# Mutating a nanobody against a Pallidibacillus glutaredoxin

The surface this nanobody covers lies on a glutaredoxin family protein from Pallidibacillus. It consists of a helix bearing both nonpolar and charged side chains, and a neighboring turn between strands. All structures and binding effects described here are computed rather than measured.

Target sequence: MVELILYAREGCHLCEEAELQLKVLQTSFPFNVKQIDIETDDQLNLKYGLSIPVIEYKGQVIQEGKIDTGKLILILQKIMEDNGCTI

Starting nanobody: QVQLVESGGGLVQAGGSLRLSCAASGITDDFLAMAWYRQDPGKQRALVARIWSIGVTSYDDSVKGRFTISRDNAKNTVHLQMNSLKPEDTAVYYCNAIDDDTLEDYWGQGTQVTVSS

Here is the predicted structure of the unmutated complex.
């Protein structure tokens, strides 16, 4: 199963928007989301603190900040191909 | 205007190797990913291997352990090292690149790979 990582923190409205968009897309694409609170790790906060929300696939940043759903769909289609998933 | 040019295809006996190369020109932005696809007669293109800009790779199950995709970011060139070739690997192979910003697909003209038994 494809896994995406959502780096976020509490009180981040763009992170809440990203979470909602990912949940909607899960109805059309077979993937899991692992949400990580960057404030639990100083290195993550240093790396992503000014960029959140960050959506990551196998270490590759897919999108960050204000999520463009259209672009996310196009990228998800490529990720599905990478994993042998037919959509 | 982005152009992708494949090279390295040809005829090889089963068990042999080929190295495909794809050079990109006319680039004003970086690519999010580059890939090799194959096309069998009468079928749609299918992904063989992809390499993402940070170096993460993905492979179709049928080529894992035999093919290796690599990218020279300084030259905007992607390679496919094809080892232990089988007749089933016979196809036209296409280079693909995805623009980092627009996510537009670019395609090469294709290079024929023929593996004889």
């Amino acid at each position: 199963m494809v896994e995406l990582i959502l780096y976020a923190r509490e009180g981040c409205h763009l992170c809440e928007e990203a979470e909602l968009q990912l949940k909607v897309l899960q109805t059309s694409f077979p993937f899991n989301v692992k949400q990580i609170d960057i404030e639990t790790d100083d290195q993550l906060n240093l790396k992503y603190g000014l960029s959140i929300p960050v959506i990551e696939y196998k270490g590759q940043v897919i999108q960050e900040g204000k999520i463009d759903t259209g672009k996310l769909i196009l990228i998800l289609q490529k990720i599905m191909e990478d994993n042998g998933c037919t959509i | 205007q982005v152009q992708l040019v494949e090279s390295g295809g040809g005829l090889v006996q089963a068990g042999g190797s080929l190295r495909l190369s794809c050079a990109a020109s006319g680039i004003t932005d970086d690519f999010l990913a580059m890939a090799w696809y194959r096309q069998d007669p009468g079928k749609q293109r299918a992904l063989v291997a992809r390499i993402w800009s940070i170096g993460v790779t993905s492979y179709d199950d049928s080529v894992k352990g035999r093919f290796t995709i690599s990218r020279d970011n300084a030259k905007n060139t992607v390679h496919l090292q094809m080892n232990s070739l089988k007749p089933e690997d016979t196809a036209v192979y296409y280079c693909n690149a995805i623009d980092d910003d627009t996510l537009e697909d670019y395609w090469g003209q294709g290079t024929q790979v023929t593996v004889s038994s």

Numbering is sequential along each chain, with no antibody scheme applied. The target's helix presents K71, L74, I75, K78, I79, E81 and D82, while the turn and its strands run from Y57 to V61. In the starting design, the binder's CDR2 spans both regions, CDR3 lies along the helix, and CDR1 contributes L32. Each mutant is made from the running best and compared with it. Mutations always refer to the binder.

## L32G/V56A/S58R

L32G/V56A/S58R ranks far worse than the start and has no reliable pose. Binder L32 had packed on target Q60 and I75, V56 on target K58, and S58 had hydrogen-bonded to target D82. Lost packing and a bulky arginine are both plausible causes.

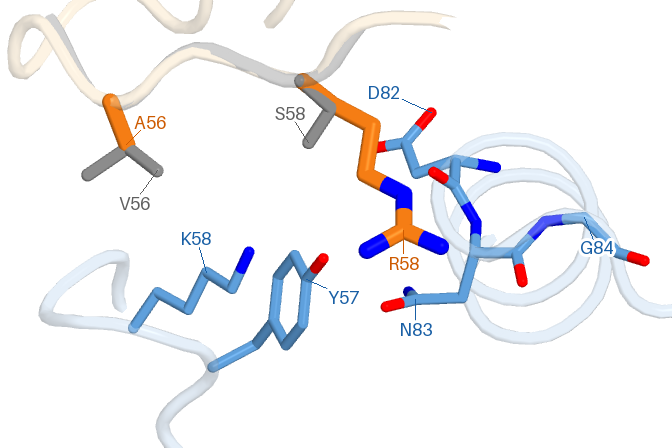
Binder S58R and V56A on the earlier pose, with old side chains gray, new ones orange, and target residues, including K58 and D82, blue. In every panel, a dashed line is a polar contact in that particular model; only those that persist from model to model count as bonds in the text.

## S53I/S58A

Predicted affinity is much lower for S53I/S58A, whose placement is uncertain. The binder's serines had hydrogen-bonded to target Q60 and D82, respectively, and neither replacement has a hydroxyl to offer.

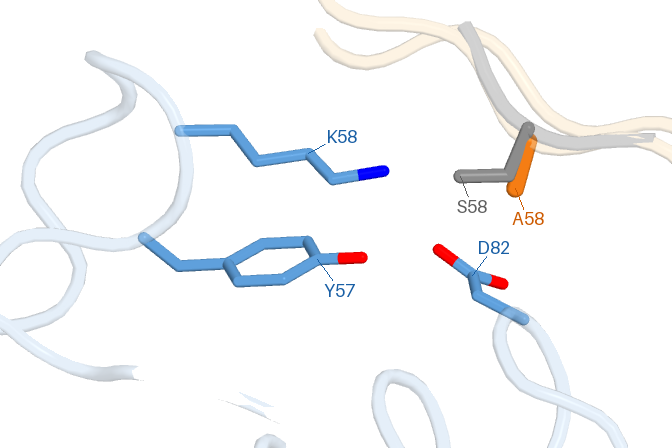
Binder S58A on the earlier pose, near target Y57, K58 and D82.

## R50N/W52M/I54L

R50N/W52M/I54L is expected to be a much weaker binder, with no trustworthy pose. Binder R50 had formed salt bridges with target E81 and D82, W52 had covered target I75, K78 and I79, and I54 had lain against the turn. Losing both the charge and the broad indole ring probably undermines the center of the interface.

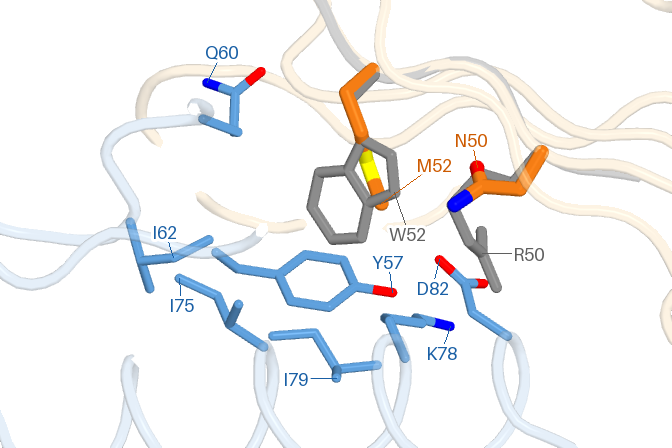
Binder W52M and R50N on the earlier pose, near target I75, K78, I79 and D82.

## R50K/D105Y

R50K/D105Y is computed to be strongly unfavorable and cannot be placed with confidence. Lysine keeps the charge of binder R50 but lacks the forked tip suited to bridging target E81 and D82. Tyrosine cannot replace the salt bridge from binder D105 to target K78. Either could matter.

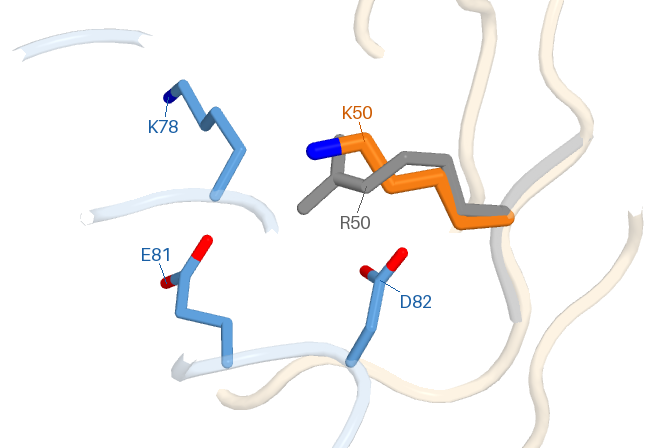
Binder R50K on the earlier pose, near target K78, E81 and D82.

## L32T/V56I

L32T/V56I ranks better and becomes the running best. Binder T32 only grazes target Q60, where leucine had packed on Q60 and I75. Binder I56 rests on target K58, as valine did. Its extra carbon may cover the lysine's nonpolar stem better, but the contacts do not establish why the pair helps.

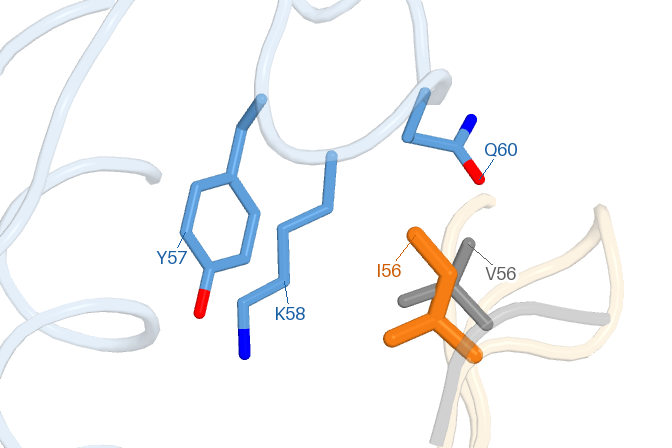
Binder V56I beside target Y57, K58 and Q60.

## I54A/L103A/D105E

Predicted affinity is higher with I54A/L103A/D105E, so these mutations are carried forward. Binder A54 leaves target G59 but keeps its backbone hydrogen bond to Q60, which binder I56 now also touches. Binder A103 packs on target K71 and L74 instead of K71 and I75. The longer binder E105 retains the salt bridge to target K78 and adds packing. Smaller side chains at 54 and 103 may let the loops settle closer.

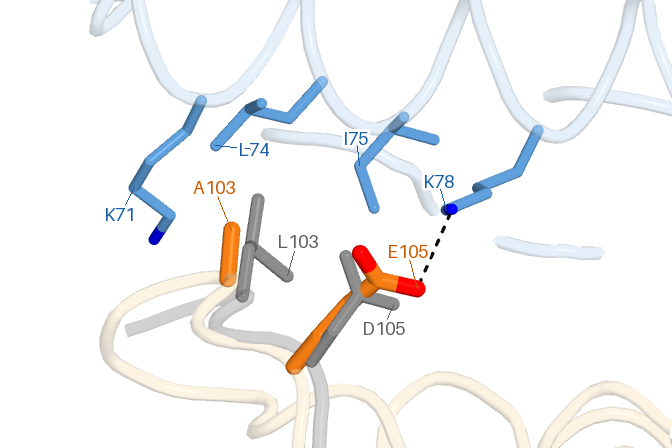
Binder L103A and D105E beside target K71, L74, I75 and K78.

## S58A/D101F/E105I

By the score, S58A/D101F/E105I is far inferior, and no dependable pose emerges. It removes the binder hydroxyl facing target D82 and the acid paired with target K78. Binder D101 had bonded to target K71 through its backbone. Nonpolar replacements seem poorly matched to this charged stretch.

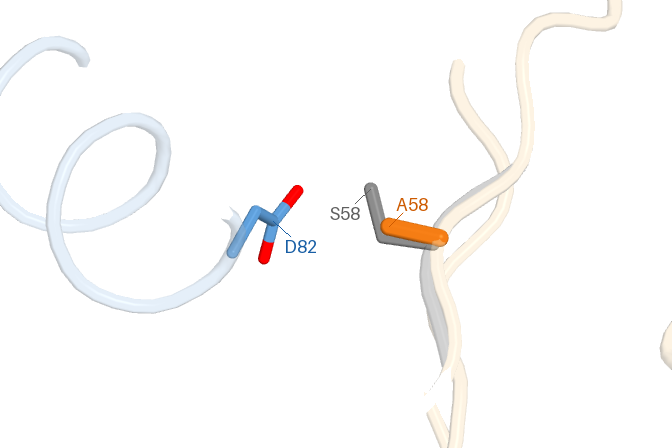
Binder S58A on the earlier pose, near target D82.

## R50E/I56S/D100Q

R50E/I56S/D100Q ranks much worse, with its position on the target unresolved. Glutamate at binder 50 would face target E81 and D82, likely turning attraction into repulsion. Serine offers less surface than binder I56 did to target K58 and Q60. Binder D100 had no stable contact.

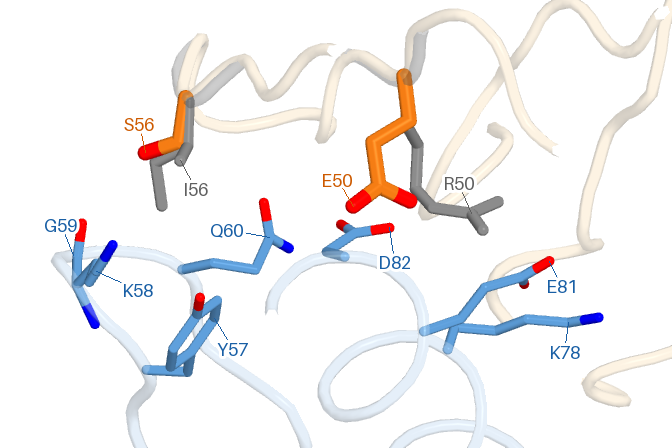
Binder R50E and I56S on the earlier pose, near target K58, Q60, E81 and D82.

## T32S/R50W/S53R

A much weaker binder is expected from T32S/R50W/S53R, again without a reliable pose. Binder T32 had only brushed the target, while S53 had hydrogen-bonded to target Q60. The likeliest problem is tryptophan at binder 50, which brings bulk but no charge to the target's acidic pair.

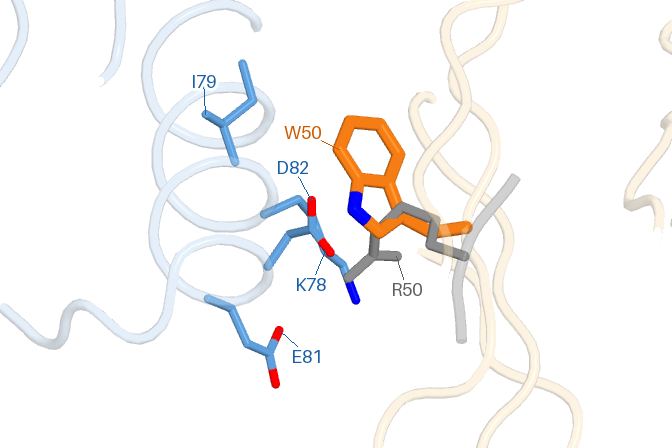
Binder R50W beside target K78, I79, E81 and D82.

## T32L/S53L/D100N

T32L/S53L/D100N is computed to be favorable and becomes the running best. Restored binder L32 packs on target Q60 and I75. Binder L53 keeps the backbone bond to Q60, so the serine hydroxyl appears dispensable, and N100 gains a backbone bond to target K71. Binder S58 now bonds to the backbone of target D82. These contacts seem to outweigh some lost CDR3 packing and the closeness of binder R50 to the like-charged target K78.

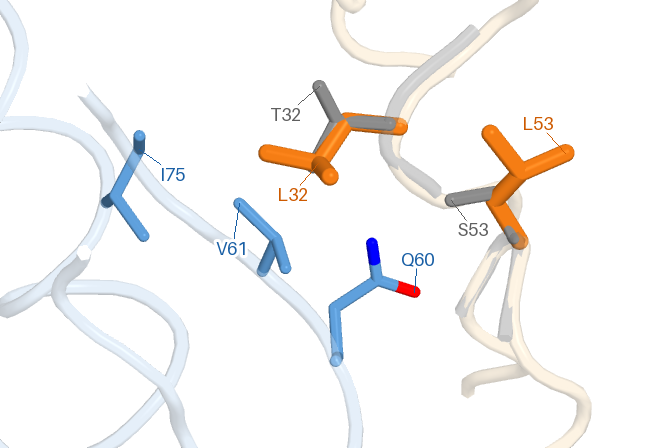
Binder T32L and S53L beside target Q60, V61 and I75.

## L32Y/I56L

Predicted affinity is far lower for L32Y/I56L. Binder Y32 keeps leucine's contacts and adds hydrogen bonds to the backbone of target V61 and I62. Binder L56 stays on target K58 but trades Q60 for Y57. The contacts do not explain so large a drop, and added hydrogen bonds evidently do not guarantee a better rank.

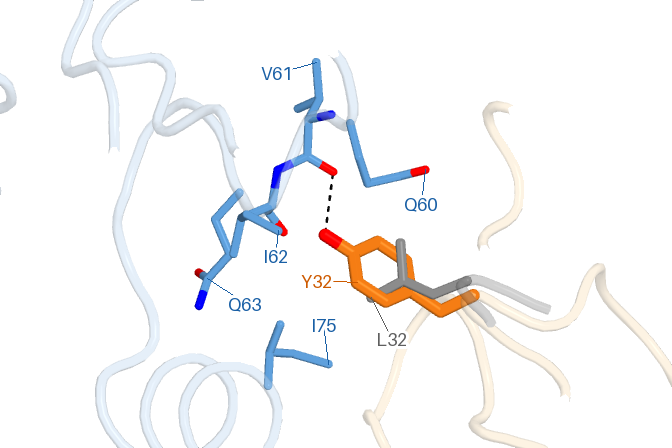
Binder L32Y beside target Q60, V61, I62 and I75.

## L53T/T102Y/A103Y

L53T/T102Y/A103Y is inferior by the score. Binder T53 preserves the backbone bond to target Q60, and position 102 remains peripheral. Binder Y103 reaches target K71 and the backbone of I62, keeping I75 but giving up alanine's contact with L74. The ring may be too large to sit comfortably against the helix.

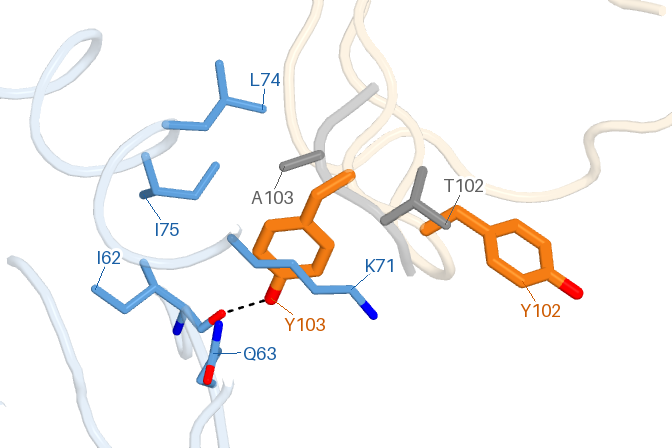
Binder A103Y and T102Y beside target I62, K71, L74 and I75.

## I98V/D101G

I98V/D101G ranks about the same, and the running best is kept. Binder V98 only skims target K78, where isoleucine had packed. Binder G101 still bonds to target K71 through its backbone, suggesting that the aspartate side chain contributes little.

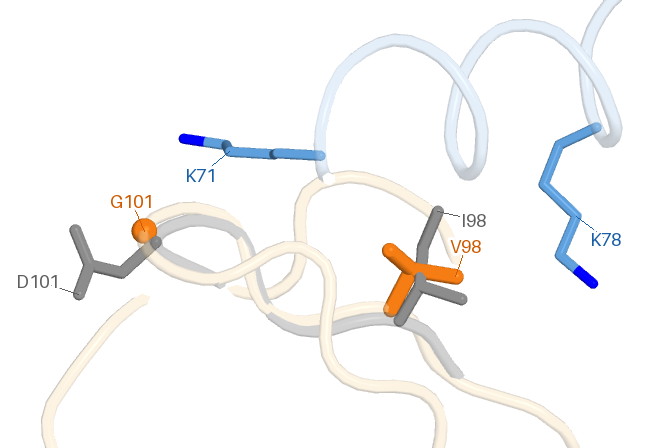
Binder D101G and I98V beside target K71 and K78.

## R50K/S58E

R50K/S58E is expected to be a weaker binder. Binder K50 pairs with target D82 but no longer E81, and framework residues Y37 and L47 also lose E81. Binder E58 leaves target D82 for a salt bridge with target K58. That new pair apparently does not repay the lost hold on the helix.

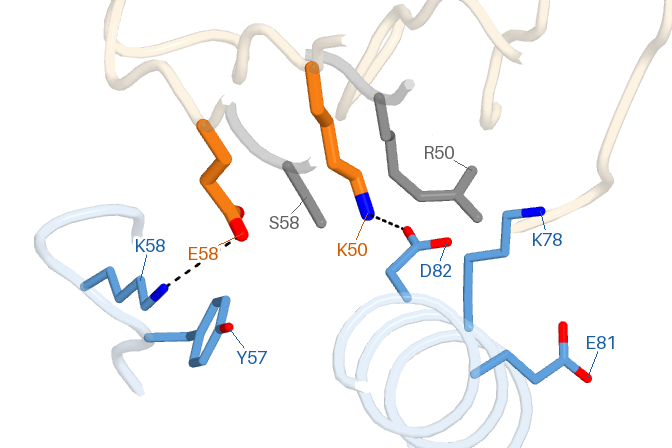
Binder R50K and S58E beside target K58, K78, E81 and D82.

## L32Y/L53Y/T102S

L32Y/L53Y/T102S ranks worse. Binder Y32 bonds to the backbone of target I62 and keeps I75, but loses leucine's packing on Q60. Binder Y53 retains the backbone bond to target Q60, and S102 stays marginal. Both mutants containing Y32 fall behind, hinting that leucine fits better, though neither isolates it.

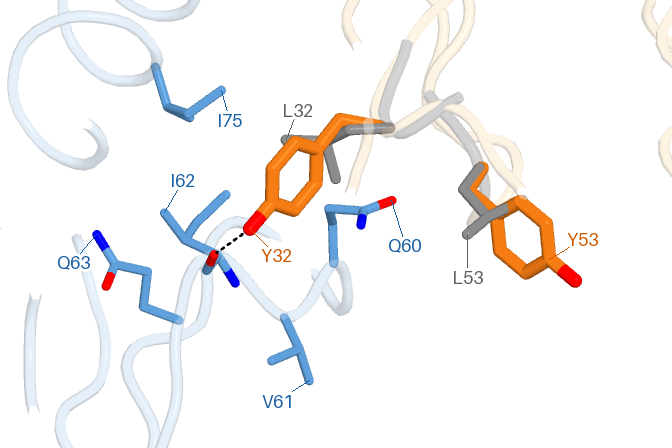
Binder L32Y and L53Y beside target Q60, I62 and I75.

## L32G/I98E/T102Y

The computed effect of L32G/I98E/T102Y is highly unfavorable. Binder E98 adds a salt bridge to target K78, and Y102 moves in to meet target Q60 and I75. However, binder G32 and W52 both lose I75, and I56 loses Q60. The new contacts probably cannot replace that packing.

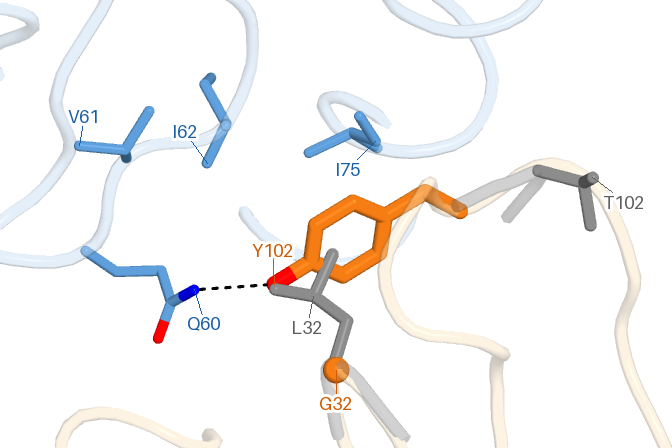
Binder T102Y and L32G beside target Q60 and I75, with the old binder laid onto the new pose.

## F31L/A54D/I56V

Predicted affinity is lower for F31L/A54D/I56V. Binder position 31 has no lasting contact before or after, and D54 keeps alanine's contacts with target Q60. Binder V56 holds target K58 but no longer reaches Q60. That loss, or the cost of partly burying an unpaired acid, may be responsible.

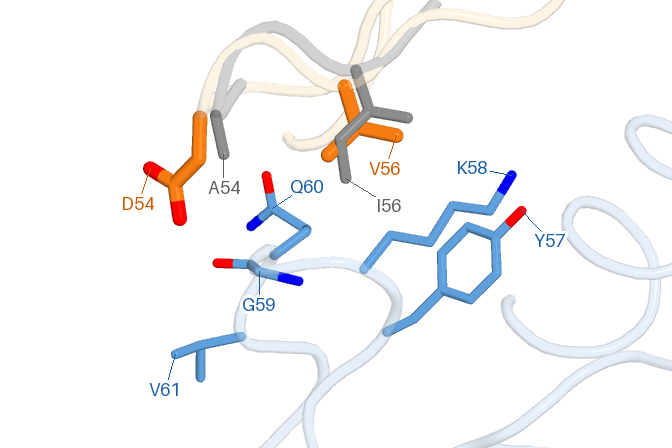
Binder I56V and A54D beside target K58, G59 and Q60.

## L53V/A54E/D101Y

L53V/A54E/D101Y ranks far worse. Binder positions 53 and 54 lose their backbone bonds to target Q60, Y101 loses target K71, and W52 comes off target Q60 and K78. Backbone bonds seem to depend on side chains that let the loop lie in place.

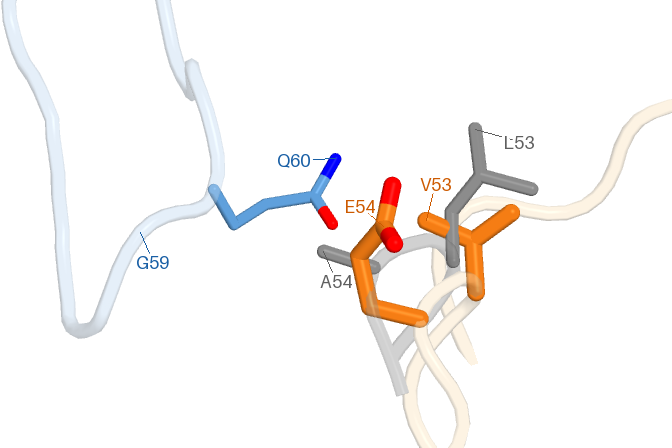
Binder A54E and L53V beside target G59 and Q60.

## S58D/T102N/A103R

S58D/T102N/A103R is computed to be unfavorable. Binder D58 gains a salt bridge to target K58 but sits near the like-charged D82. Binder R103 reaches target K71 and the backbone of I62 while leaving L74, and N102 remains peripheral. Binder W52 loses target K78 and its bond to D82, suggesting a disturbed interface center.

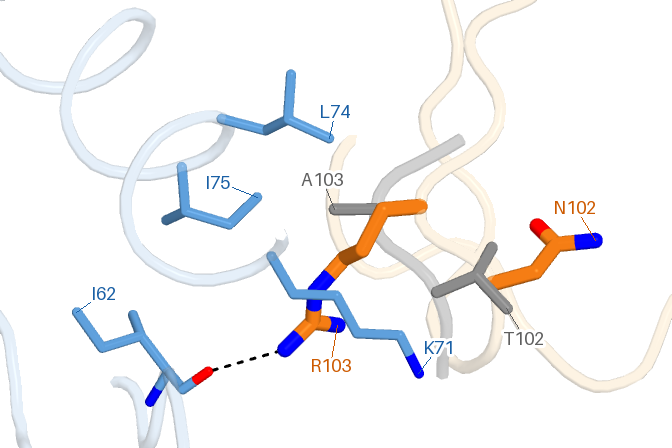
Binder A103R and T102N beside target I62, K71, L74 and I75.

## The overall best

The overall best carries S53L/I54A/V56I/D100N/L103A/D105E, with position 32 back at leucine. It ranks far better than the start and has a confidently predicted interface.

Final nanobody: QVQLVESGGGLVQAGGSLRLSCAASGITDDFLAMAWYRQDPGKQRALVARIWLAGITSYDDSVKGRFTISRDNAKNTVHLQMNSLKPEDTAVYYCNAIDNDTAEEYWGQGTQVTVSS

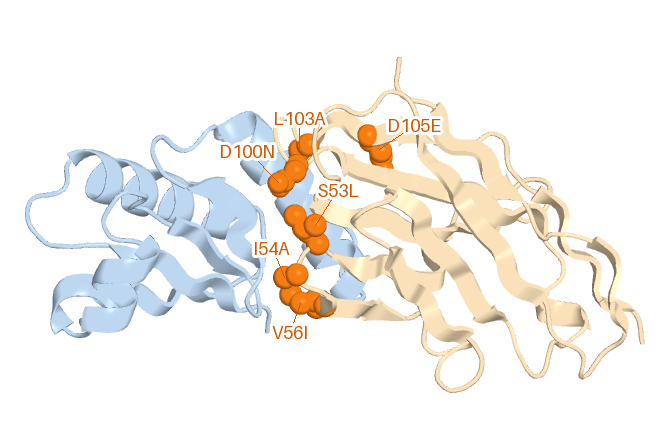
The whole final complex, with the target pale blue, the binder pale orange, and side chains that differ from the start as orange spheres.

## What this target wants from a binder

Because mutations came in groups, preferences at single positions are inferences. The predictions favor arginine at binder 50, spanning target E81 and D82, and a small serine at binder 58, bonded to D82. Every mutant altering either ranks worse. Between helix and turn, they favor keeping binder W52 over target I75, K78 and I79, with L32 on Q60 and I75. The framework's Y37 and L47, never mutated, also contact the acidic end of the helix.

At the turn, the favored arrangement has binder L53 and a small A54 making backbone bonds to target Q60, with I56 on target K58 and Q60. In CDR3, it has an acid at 105 for target K78, a small A103 against target L74 and I75, and backbone bonds from 100 and 101 to target K71.

The predictions argue against glycine or tyrosine at binder 32, acids at 54 or 58, aromatic rings at 101 and large side chains at 103. New hydrogen bonds and salt bridges at the edges are not expected to help when they cost the central packing or the hold on target E81 and D82.